# Changes to a nanobody against an MmcQ/YjbR family protein

The starting design is a 122-residue nanobody that rests its CDR2 and CDR3 loops on strands and loops of the target, an MmcQ/YjbR family DNA-binding protein from Actinomycetes.

Target sequence: MAVTYAQVREWVLALPGTREVMVEQWGHPTLRVGDKMIAGGAPDSPTMSVKATREEQAELIAGAPQTYAVADYVGRYGWVRVDLASADPEELHQVVVEAWRRTAPKRLVKEYESGQH

Starting design: EVQLVESGGGLVQPGGSLTLSCAASGFTSPLPQMAWYRQAPGKKRELVAGILDDGSTLYADSVKGRFTISRDNAKNSVYLQMNSLRAEDTAVYYCAANEKFDIDKLWEFEYWGQGTLVTVSS

The two are predicted to dock like this:
């Protein structure tokens, strides 16, 4: 089943401390934990950018080069561009959760992980 | 102390070309992020193109293929080559820059030039 911007948004907003913030000059939303970006893209775009590490970026591209690429502009900072239509939902969901885990305050991560059911 | 000064604006016929320049002064190192914006009369200021200190570029869809942003880190200058100009490209063009790169504020700029007018008219 194809992933959409709305699905990624839903995954992010289910995580503690997250919000969607419109960047007026760009005209597109960003998905954040606090003030730090973890994902972004135009809601009607076939692609999104998601925060990762350089190592994770390389692994994702190697495993699914039709789906993942080095993000334009910010790819040198470990961001990955995702083709939403071809993405595996379970894999992308984990990429999003890991983006949040690496970016969120450690207190929130500990609370989230200890309260999971 | 810190200044961005645009130049190269003027009157040009449709289909013509023009090169804008922006000189940054008061900085000791290459600026990590520079951009060109434009504002037509009665419209909001809009992004035209952006460039990072590693040469990575971003373009608005309306100018892609016609405009080229470039920079000279030694001179701390950024350029906009505008080709195949159209009437809708008429605007005041602004140079913008950040002194520090912050990926969380990618589209927010702290320094702006005074602008240079580009008029595309027969």
């Amino acid at each position: 089943m194809a992933v959409t911007y709305a699905q990624v948004r839903e995954w992010v907003l289910a995580l503690p401390g997250t919000r969607e913030v419109m960047v007026e000059q760009w005209g597109h939303p960003t998905l954040r934990v606090g003030d730090k970006m973890i994902a972004g893209g135009a809601p009607d775009s076939p692609t999104m950018s998601v925060k990762a590490t350089r190592e994770e970026q390389a692994e994702l591209i190697a495993g699914a080069p039709q789906t993942y690429a080095v993000a334009d502009y910010v790819g040198r900072y470990g961001w990955v561009r995702v083709d939403l239509a071809s993405a595996d939902p379970e894999e992308l969901h984990q990429v999003v959760v890991e983006a949040w885990r690496r970016t969120a305050p450690k207190r929130l991560v500990k609370e989230y992980e200890s309260g999971q059911h | 102390e810190v200044q961005l000064v645009e130049s190269g604006g003027g009157l040009v016929q449709p289909g013509g070309s023009l090169t804008l320049s922006c000189a940054a002064s008061g900085f000791t190192s290459p600026l990590p992020q520079m951009a060109w914006y434009r504002q037509a009369p009665g419209k909001k200021r809009e992004l035209v193109a952006g460039i990072l200190d590693d040469g990575s570029t971003l373009y608005a869809d309306s100018v892609k293929g016609r405009f080229t942003i470039s920079r000279d880190n030694a001179k701390n200058s950024v350029y906009l080559q505008m080709n195949s100009l159209r009437a809708e490209d008429t605007a005041v063009y602004y140079c913008a820059a950040n002194e520090k790169f912050d990926i969380d504020k990618l589209w927010e700029f702290e320094y702006w030039g005074q602008g240079t007018l580009v008029t595309v008219s027969s």

Numbering runs sequentially along each chain, with no antibody scheme. In CDR2, Leu52, Ser56 and Leu58 gather around target Tyr73, while Asp53 and Asp54 form salt bridges with target Arg76. In CDR3, Phe101, Ile103 and Leu106 cover the target's Tyr73, Val74, Tyr77 and Trp79. Binder Asp104 supplies hydrogen bonds, and Trp107 lies against target Val23 and Trp26.

All structures and binding outcomes here are computed, and none has been measured. Each step alters the working design, meaning the best one so far.

## Tryptophan in place of Ser56, isoleucine in place of Phe101 and Trp107

This variant's predicted affinity is far lower than the starting design's. The original residues touch target Tyr73, Tyr77, Val23 and Trp26, but the variant cannot be placed reliably. Losing aromatic surface may matter, though no change is isolated.

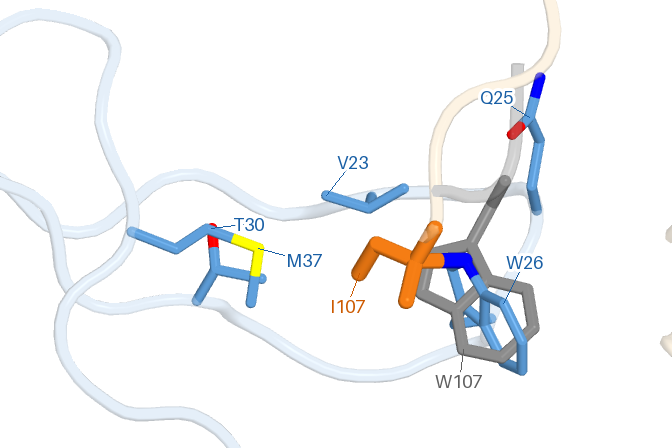
Isoleucine (orange) in place of Trp107 (gray), with target residues (blue) including Val23 and Trp26. Each close-up shows one of several predicted models, with close polar atoms joined by dashes; the text follows the consensus of the predictions, so the two can differ.

## Threonine in place of Phe101, asparagine in place of Trp107

With this pair on the binder, computed affinity drops sharply. Small polar groups replace rings that meet target Tyr77, Val23 and Trp26, plausibly sacrificing hydrophobic burial. No dependable binding arrangement emerges.

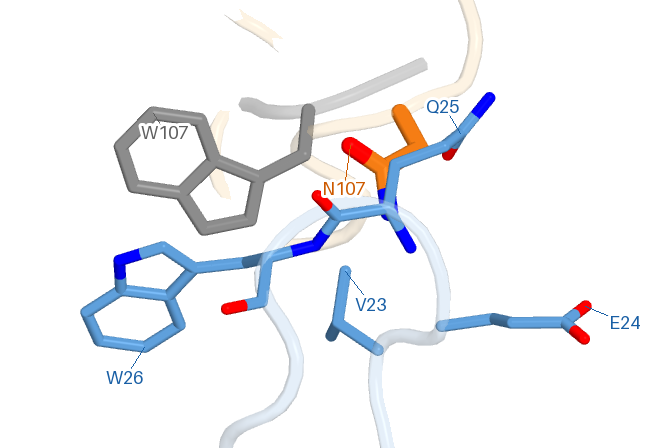
Asparagine in place of Trp107, overlaid on the earlier pose near target Val23 and Trp26.

## Proline in place of Asp53 and Trp107, asparagine in place of Ser56

The predicted effect is a severe impairment. The changes remove a charge paired with target Arg76 and the ring against target Trp26, and the prolines may distort both loops. The modelled complex is too uncertain to distinguish these causes.

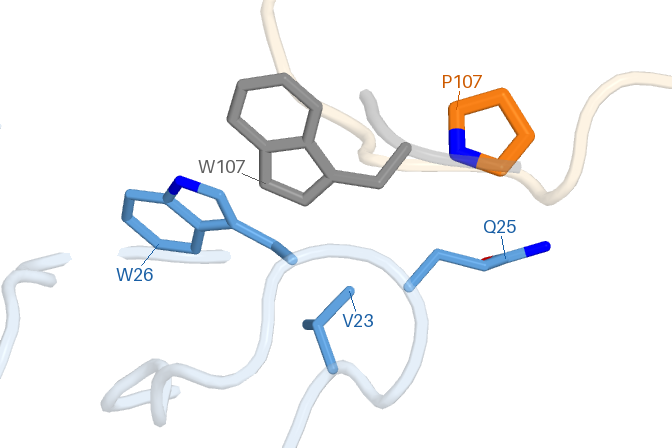
Proline in place of Trp107, overlaid on the earlier pose near target Val23, Gln25 and Trp26.

## Phenylalanine in place of Leu58

Judged against the working design, this variant's modelled hold is much looser. Leucine sits against target Tyr73, whereas phenylalanine leaves the binder without a convincing placement, suggesting little room for a rigid ring.

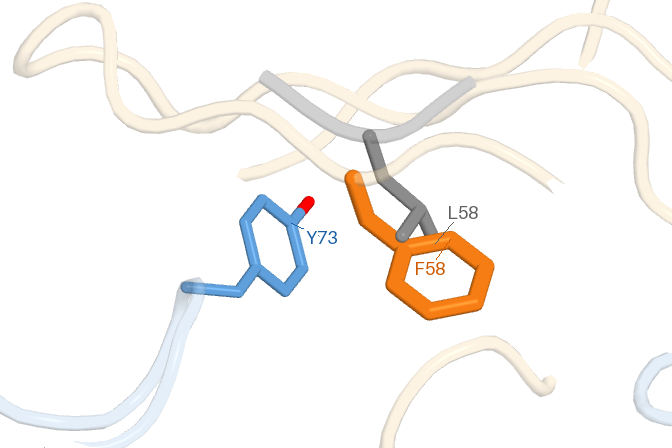
Phenylalanine in place of Leu58, beside target Tyr73.

## Lysine in place of Ser56, isoleucine in place of Leu58, valine in place of Ile103

This variant is expected to bind less strongly. Lys56 and Val103 keep their predecessors' partners, but Ile58 only grazes target Tyr73. Binder Thr57 gains a backbone hydrogen bond to that tyrosine, while Leu106 and Trp107 lose target Val74 and Val23, respectively. The lost packing may outweigh the gain.

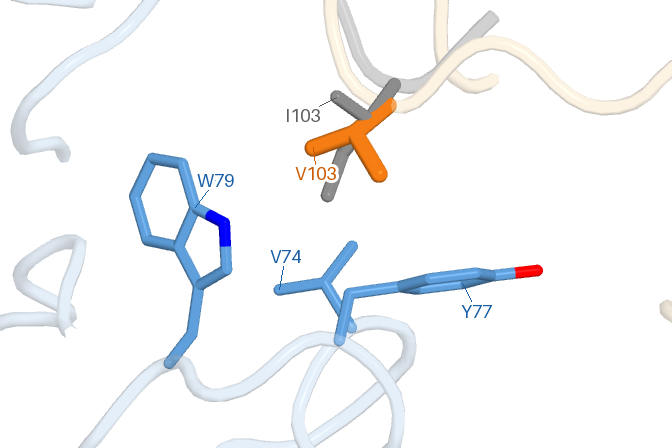
Valine in place of Ile103, with target Val74, Tyr77 and Trp79.

## Tyrosine in place of Ile103

If this tyrosine is introduced, binding is predicted to weaken greatly. Isoleucine nestles among target Val74, Tyr77 and Trp79, where a long ring with a polar tip may not fit. The variant's contacts remain uncertain.

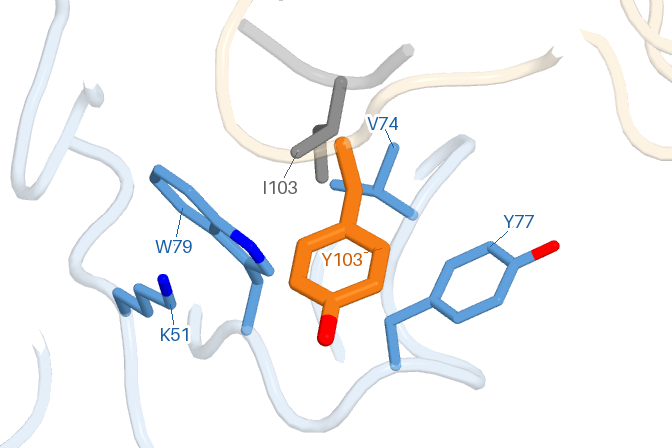
Tyrosine in place of Ile103, with target Lys51, Val74, Tyr77 and Trp79.

## Methionine in place of Ile103, valine in place of Trp107, glutamine in place of Glu108

As modelled, affinity seems lower than the working design's. Met103 trades target Tyr77 for Met37, Val107 meets target Gln25 instead of Val23 and Trp26, and Gln108 has no steady partner. Binder Leu47, Leu58 and Leu106 gain contacts around target Gln25 and Trp26, apparently without compensating.

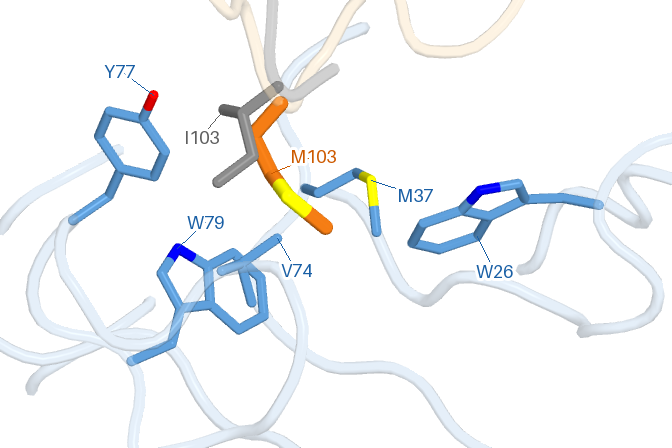
Methionine in place of Ile103, with target Met37, Val74, Tyr77 and Trp79.

## Alanine in place of Leu52, glutamate in place of Asp104

With these changes, computed affinity falls steeply, and no trustworthy pose results. Alanine offers target Tyr73 less surface, while the longer glutamate may upset aspartate's hydrogen bonds with target Arg32 and Met37. Either could be responsible.

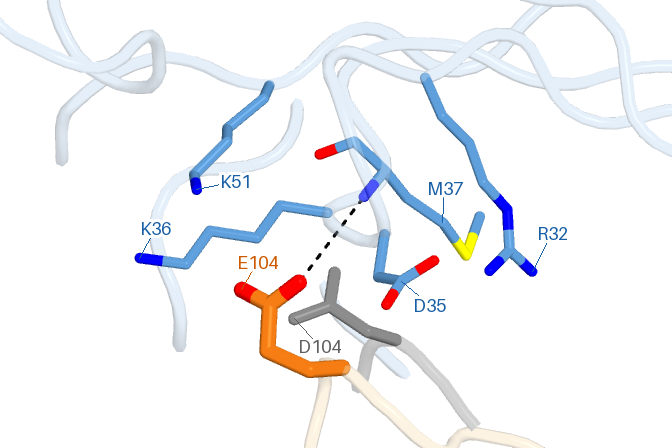
Glutamate in place of Asp104, with target Arg32, Lys36 and Met37.

## Asparagine in place of Asp104

The prediction for this change is a wash, so the starting design stays. Like aspartate, asparagine lies against target Lys36, hydrogen-bonds to the backbone of target Met37 and bonds through its own backbone to target Arg32. Shape seems to matter more than charge here.

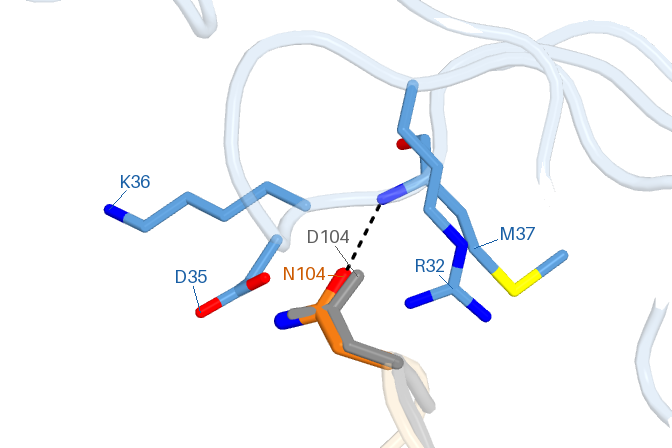
Asparagine in place of Asp104, with target Arg32, Lys36 and Met37.

## Alanine in place of Leu58, methionine in place of Leu106

Compared with the working design, the predicted hold is firmer, and both changes are carried forward. Ala58 still touches target Tyr73, while Met106 keeps target Tyr73 and Val74 and adds Met37. Methionine's flexible reach may help, as may reduced crowding at position 58.

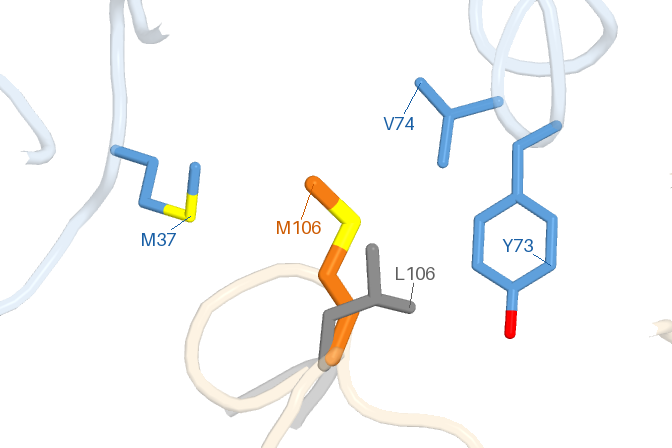
Methionine in place of Leu106, with target Met37, Tyr73 and Val74.

## Phenylalanine in place of Gln33

This variant is predicted to bind far less strongly. The CDR1 glutamine's hydrogen bond to target Tyr73 gives way to nonpolar contact. Binder Ser56 and Asp54 lose their packing against target Tyr73 and Arg76, suggesting that the ring displaces CDR2. A new salt bridge from Glu108 to target Arg32 does not rescue it.

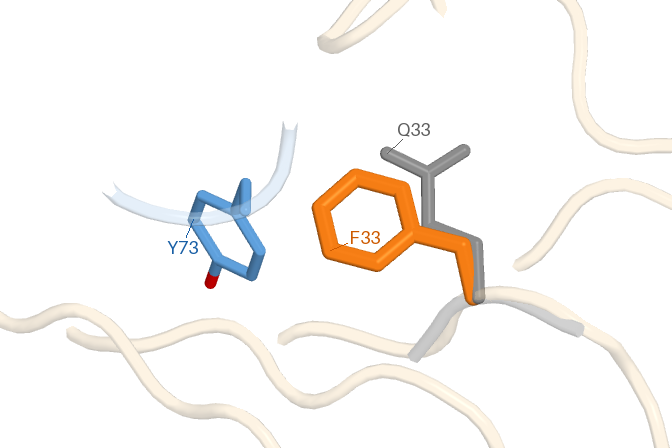
Phenylalanine in place of Gln33, beside target Tyr73.

## Glycine in place of Leu52

If glycine goes in here, binding is expected to weaken. Leucine's contact with target Tyr73 nearly disappears. Binder Gln33, Leu47 and Glu108 gain packing against target Tyr73, Trp26 and Val23, respectively, but apparently cannot replace the missing side chain.

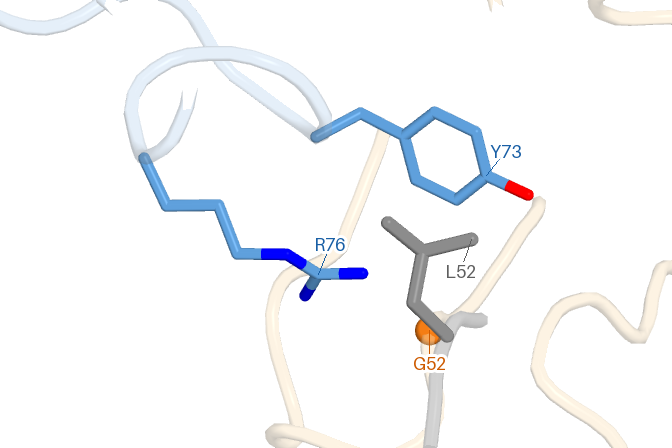
Glycine in place of Leu52, with target Tyr73 and Arg76.

## Proline in place of Gln33, phenylalanine in place of Trp107, glutamine in place of Glu108

This variant's computed affinity is higher, and it becomes the working design. Pro33 gives up the hydrogen bond to target Tyr73, while Phe107 retains tryptophan's current partners, target Trp26 and Tyr73. Gln108 settles against target Val23, which glutamate only brushes, and Met106 reaches target Trp26. Closer CDR3 packing may explain the gain, but the credit cannot be divided.

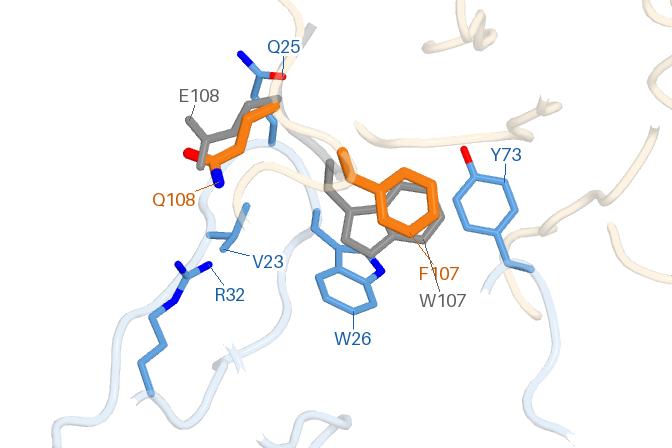
Phenylalanine in place of Trp107 and glutamine in place of Glu108, with target Val23, Trp26 and Tyr73.

## Isoleucine in place of Ala58

With isoleucine here, predicted affinity decreases. Both residues contact target Tyr73, but binder Ile103 now loses target Tyr77. The added bulk may shift how the nanobody sits.

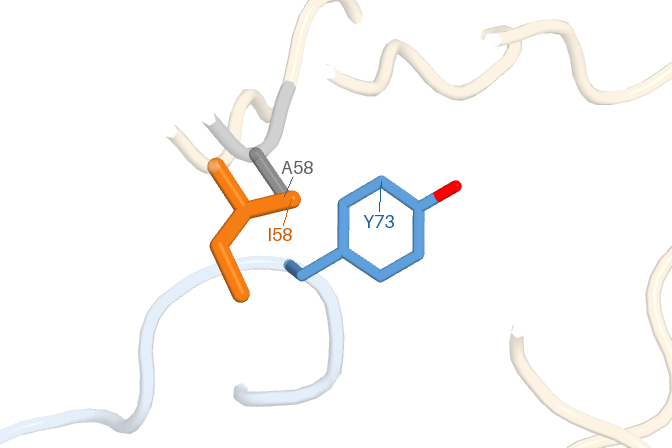
Isoleucine in place of Ala58, beside target Tyr73.

## Valine in place of Ile103

The computed result is a probable wash, and isoleucine stays. Valine keeps target Trp79 but loses Val74 and Tyr77. The contacts do not explain why this costs so little.

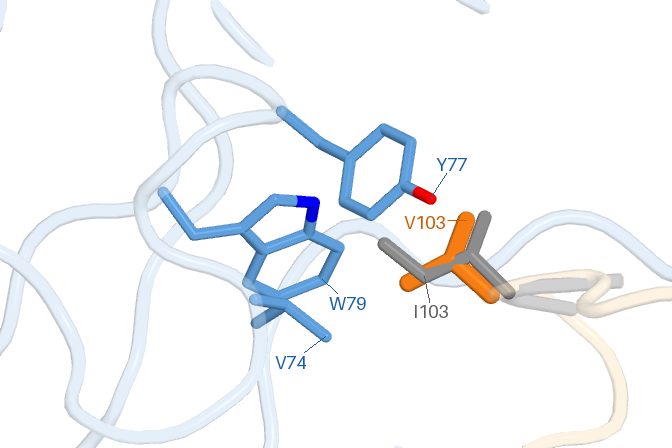
Valine in place of Ile103, with target Val74, Tyr77 and Trp79.

## Proline in place of Ile103, tryptophan in place of Phe107, glutamate in place of Gln108

Against the working design, the modelled hold is far looser, with no reliable placement. Two changes restore starting residues, so suspicion falls on proline, which could bend CDR3 away from target Val74, Tyr77 and Trp79. It is not tested alone.

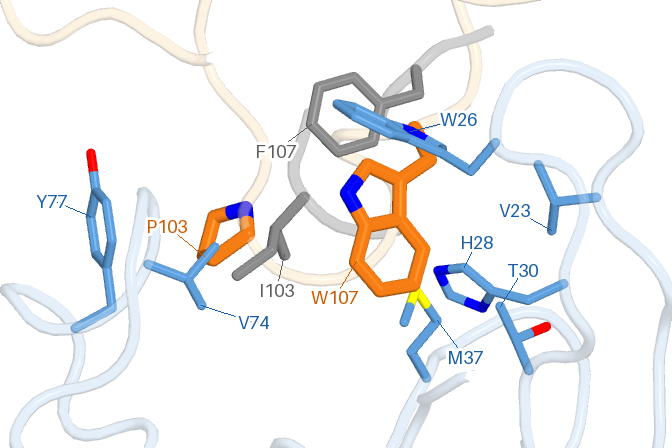
Tryptophan in place of Phe107 and proline in place of Ile103, with target Val23, Trp26, Val74 and Tyr77.

## Alanine in place of Pro32

This variant is predicted to bind more strongly, and the change is kept. Neither residue steadily touches the target, and binder Asp53 loses its salt bridge to target Arg76. The contacts leave the gain unexplained, though alanine might let CDR1 relax.

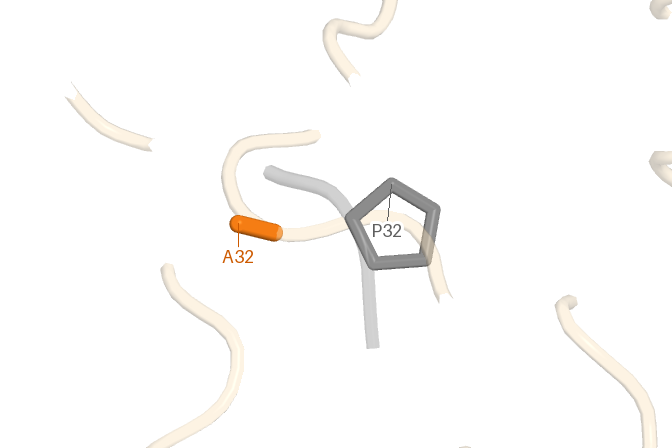
Alanine in place of Pro32, with no target residue close enough to draw.

## Threonine in place of Pro33, serine in place of Thr57, histidine in place of Phe107

If these changes are introduced, predicted binding weakens sharply. Positions 33 and 57 only skim the target before and after, while the more polar His107 keeps target Trp26 but loses Tyr73. Binder Tyr37 and Gln108 lose target Gln25 and Val23, respectively. These losses may outweigh Asp53's restored salt bridge to target Arg76.

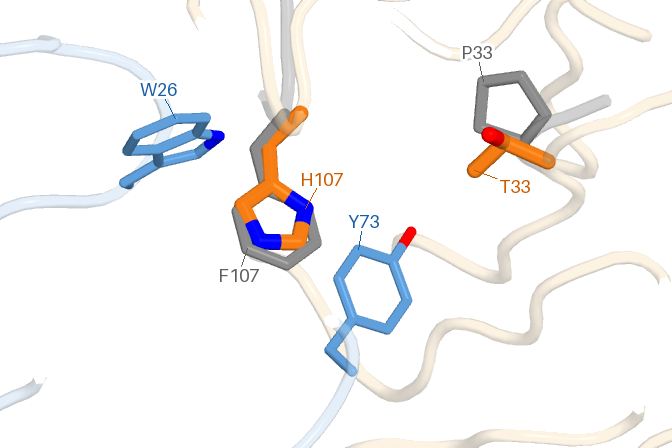
Histidine in place of Phe107 and threonine in place of Pro33, with target Trp26 and Tyr73.

## The resulting design

Best design overall: EVQLVESGGGLVQPGGSLTLSCAASGFTSPLAPMAWYRQAPGKKRELVAGILDDGSTAYADSVKGRFTISRDNAKNSVYLQMNSLRAEDTAVYYCAANEKFDIDKMFQFEYWGQGTLVTVSS

It carries Ala32, Pro33, Ala58, Met106, Phe107 and Gln108. Its interface is confidently modelled, and its predicted binding is far better than the starting design's.

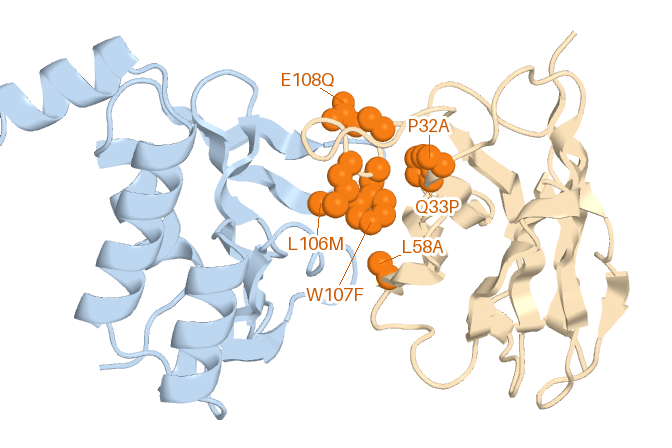
The final complex, with the target pale blue, the binder pale orange and changed side chains as orange spheres.

## What this target wants

The predictions favor hydrophobic cover for the target's Trp26, Tyr73, Val74, Tyr77 and Trp79. CDR3 supplies it through phenylalanines at 101 and 107, isoleucine or valine at 103, and methionine at 106. In CDR2, target Tyr73 is best served by leucine at 52 and a small residue at 58.

Polar contacts border this patch. Binder Asp54 pairs with target Arg76, position 104 suits aspartate or asparagine, and framework Tyr37 and the backbone of Phe109 hydrogen-bond to target Gln25. Alanine at binder position 32 appears to help indirectly.

The predictions disfavor aromatic rings at binder positions 33, 58 and 103, and glycine at 52. Every variant lacking tryptophan or phenylalanine at 107, or adding proline to CDR3, also fares worse, although always alongside other changes.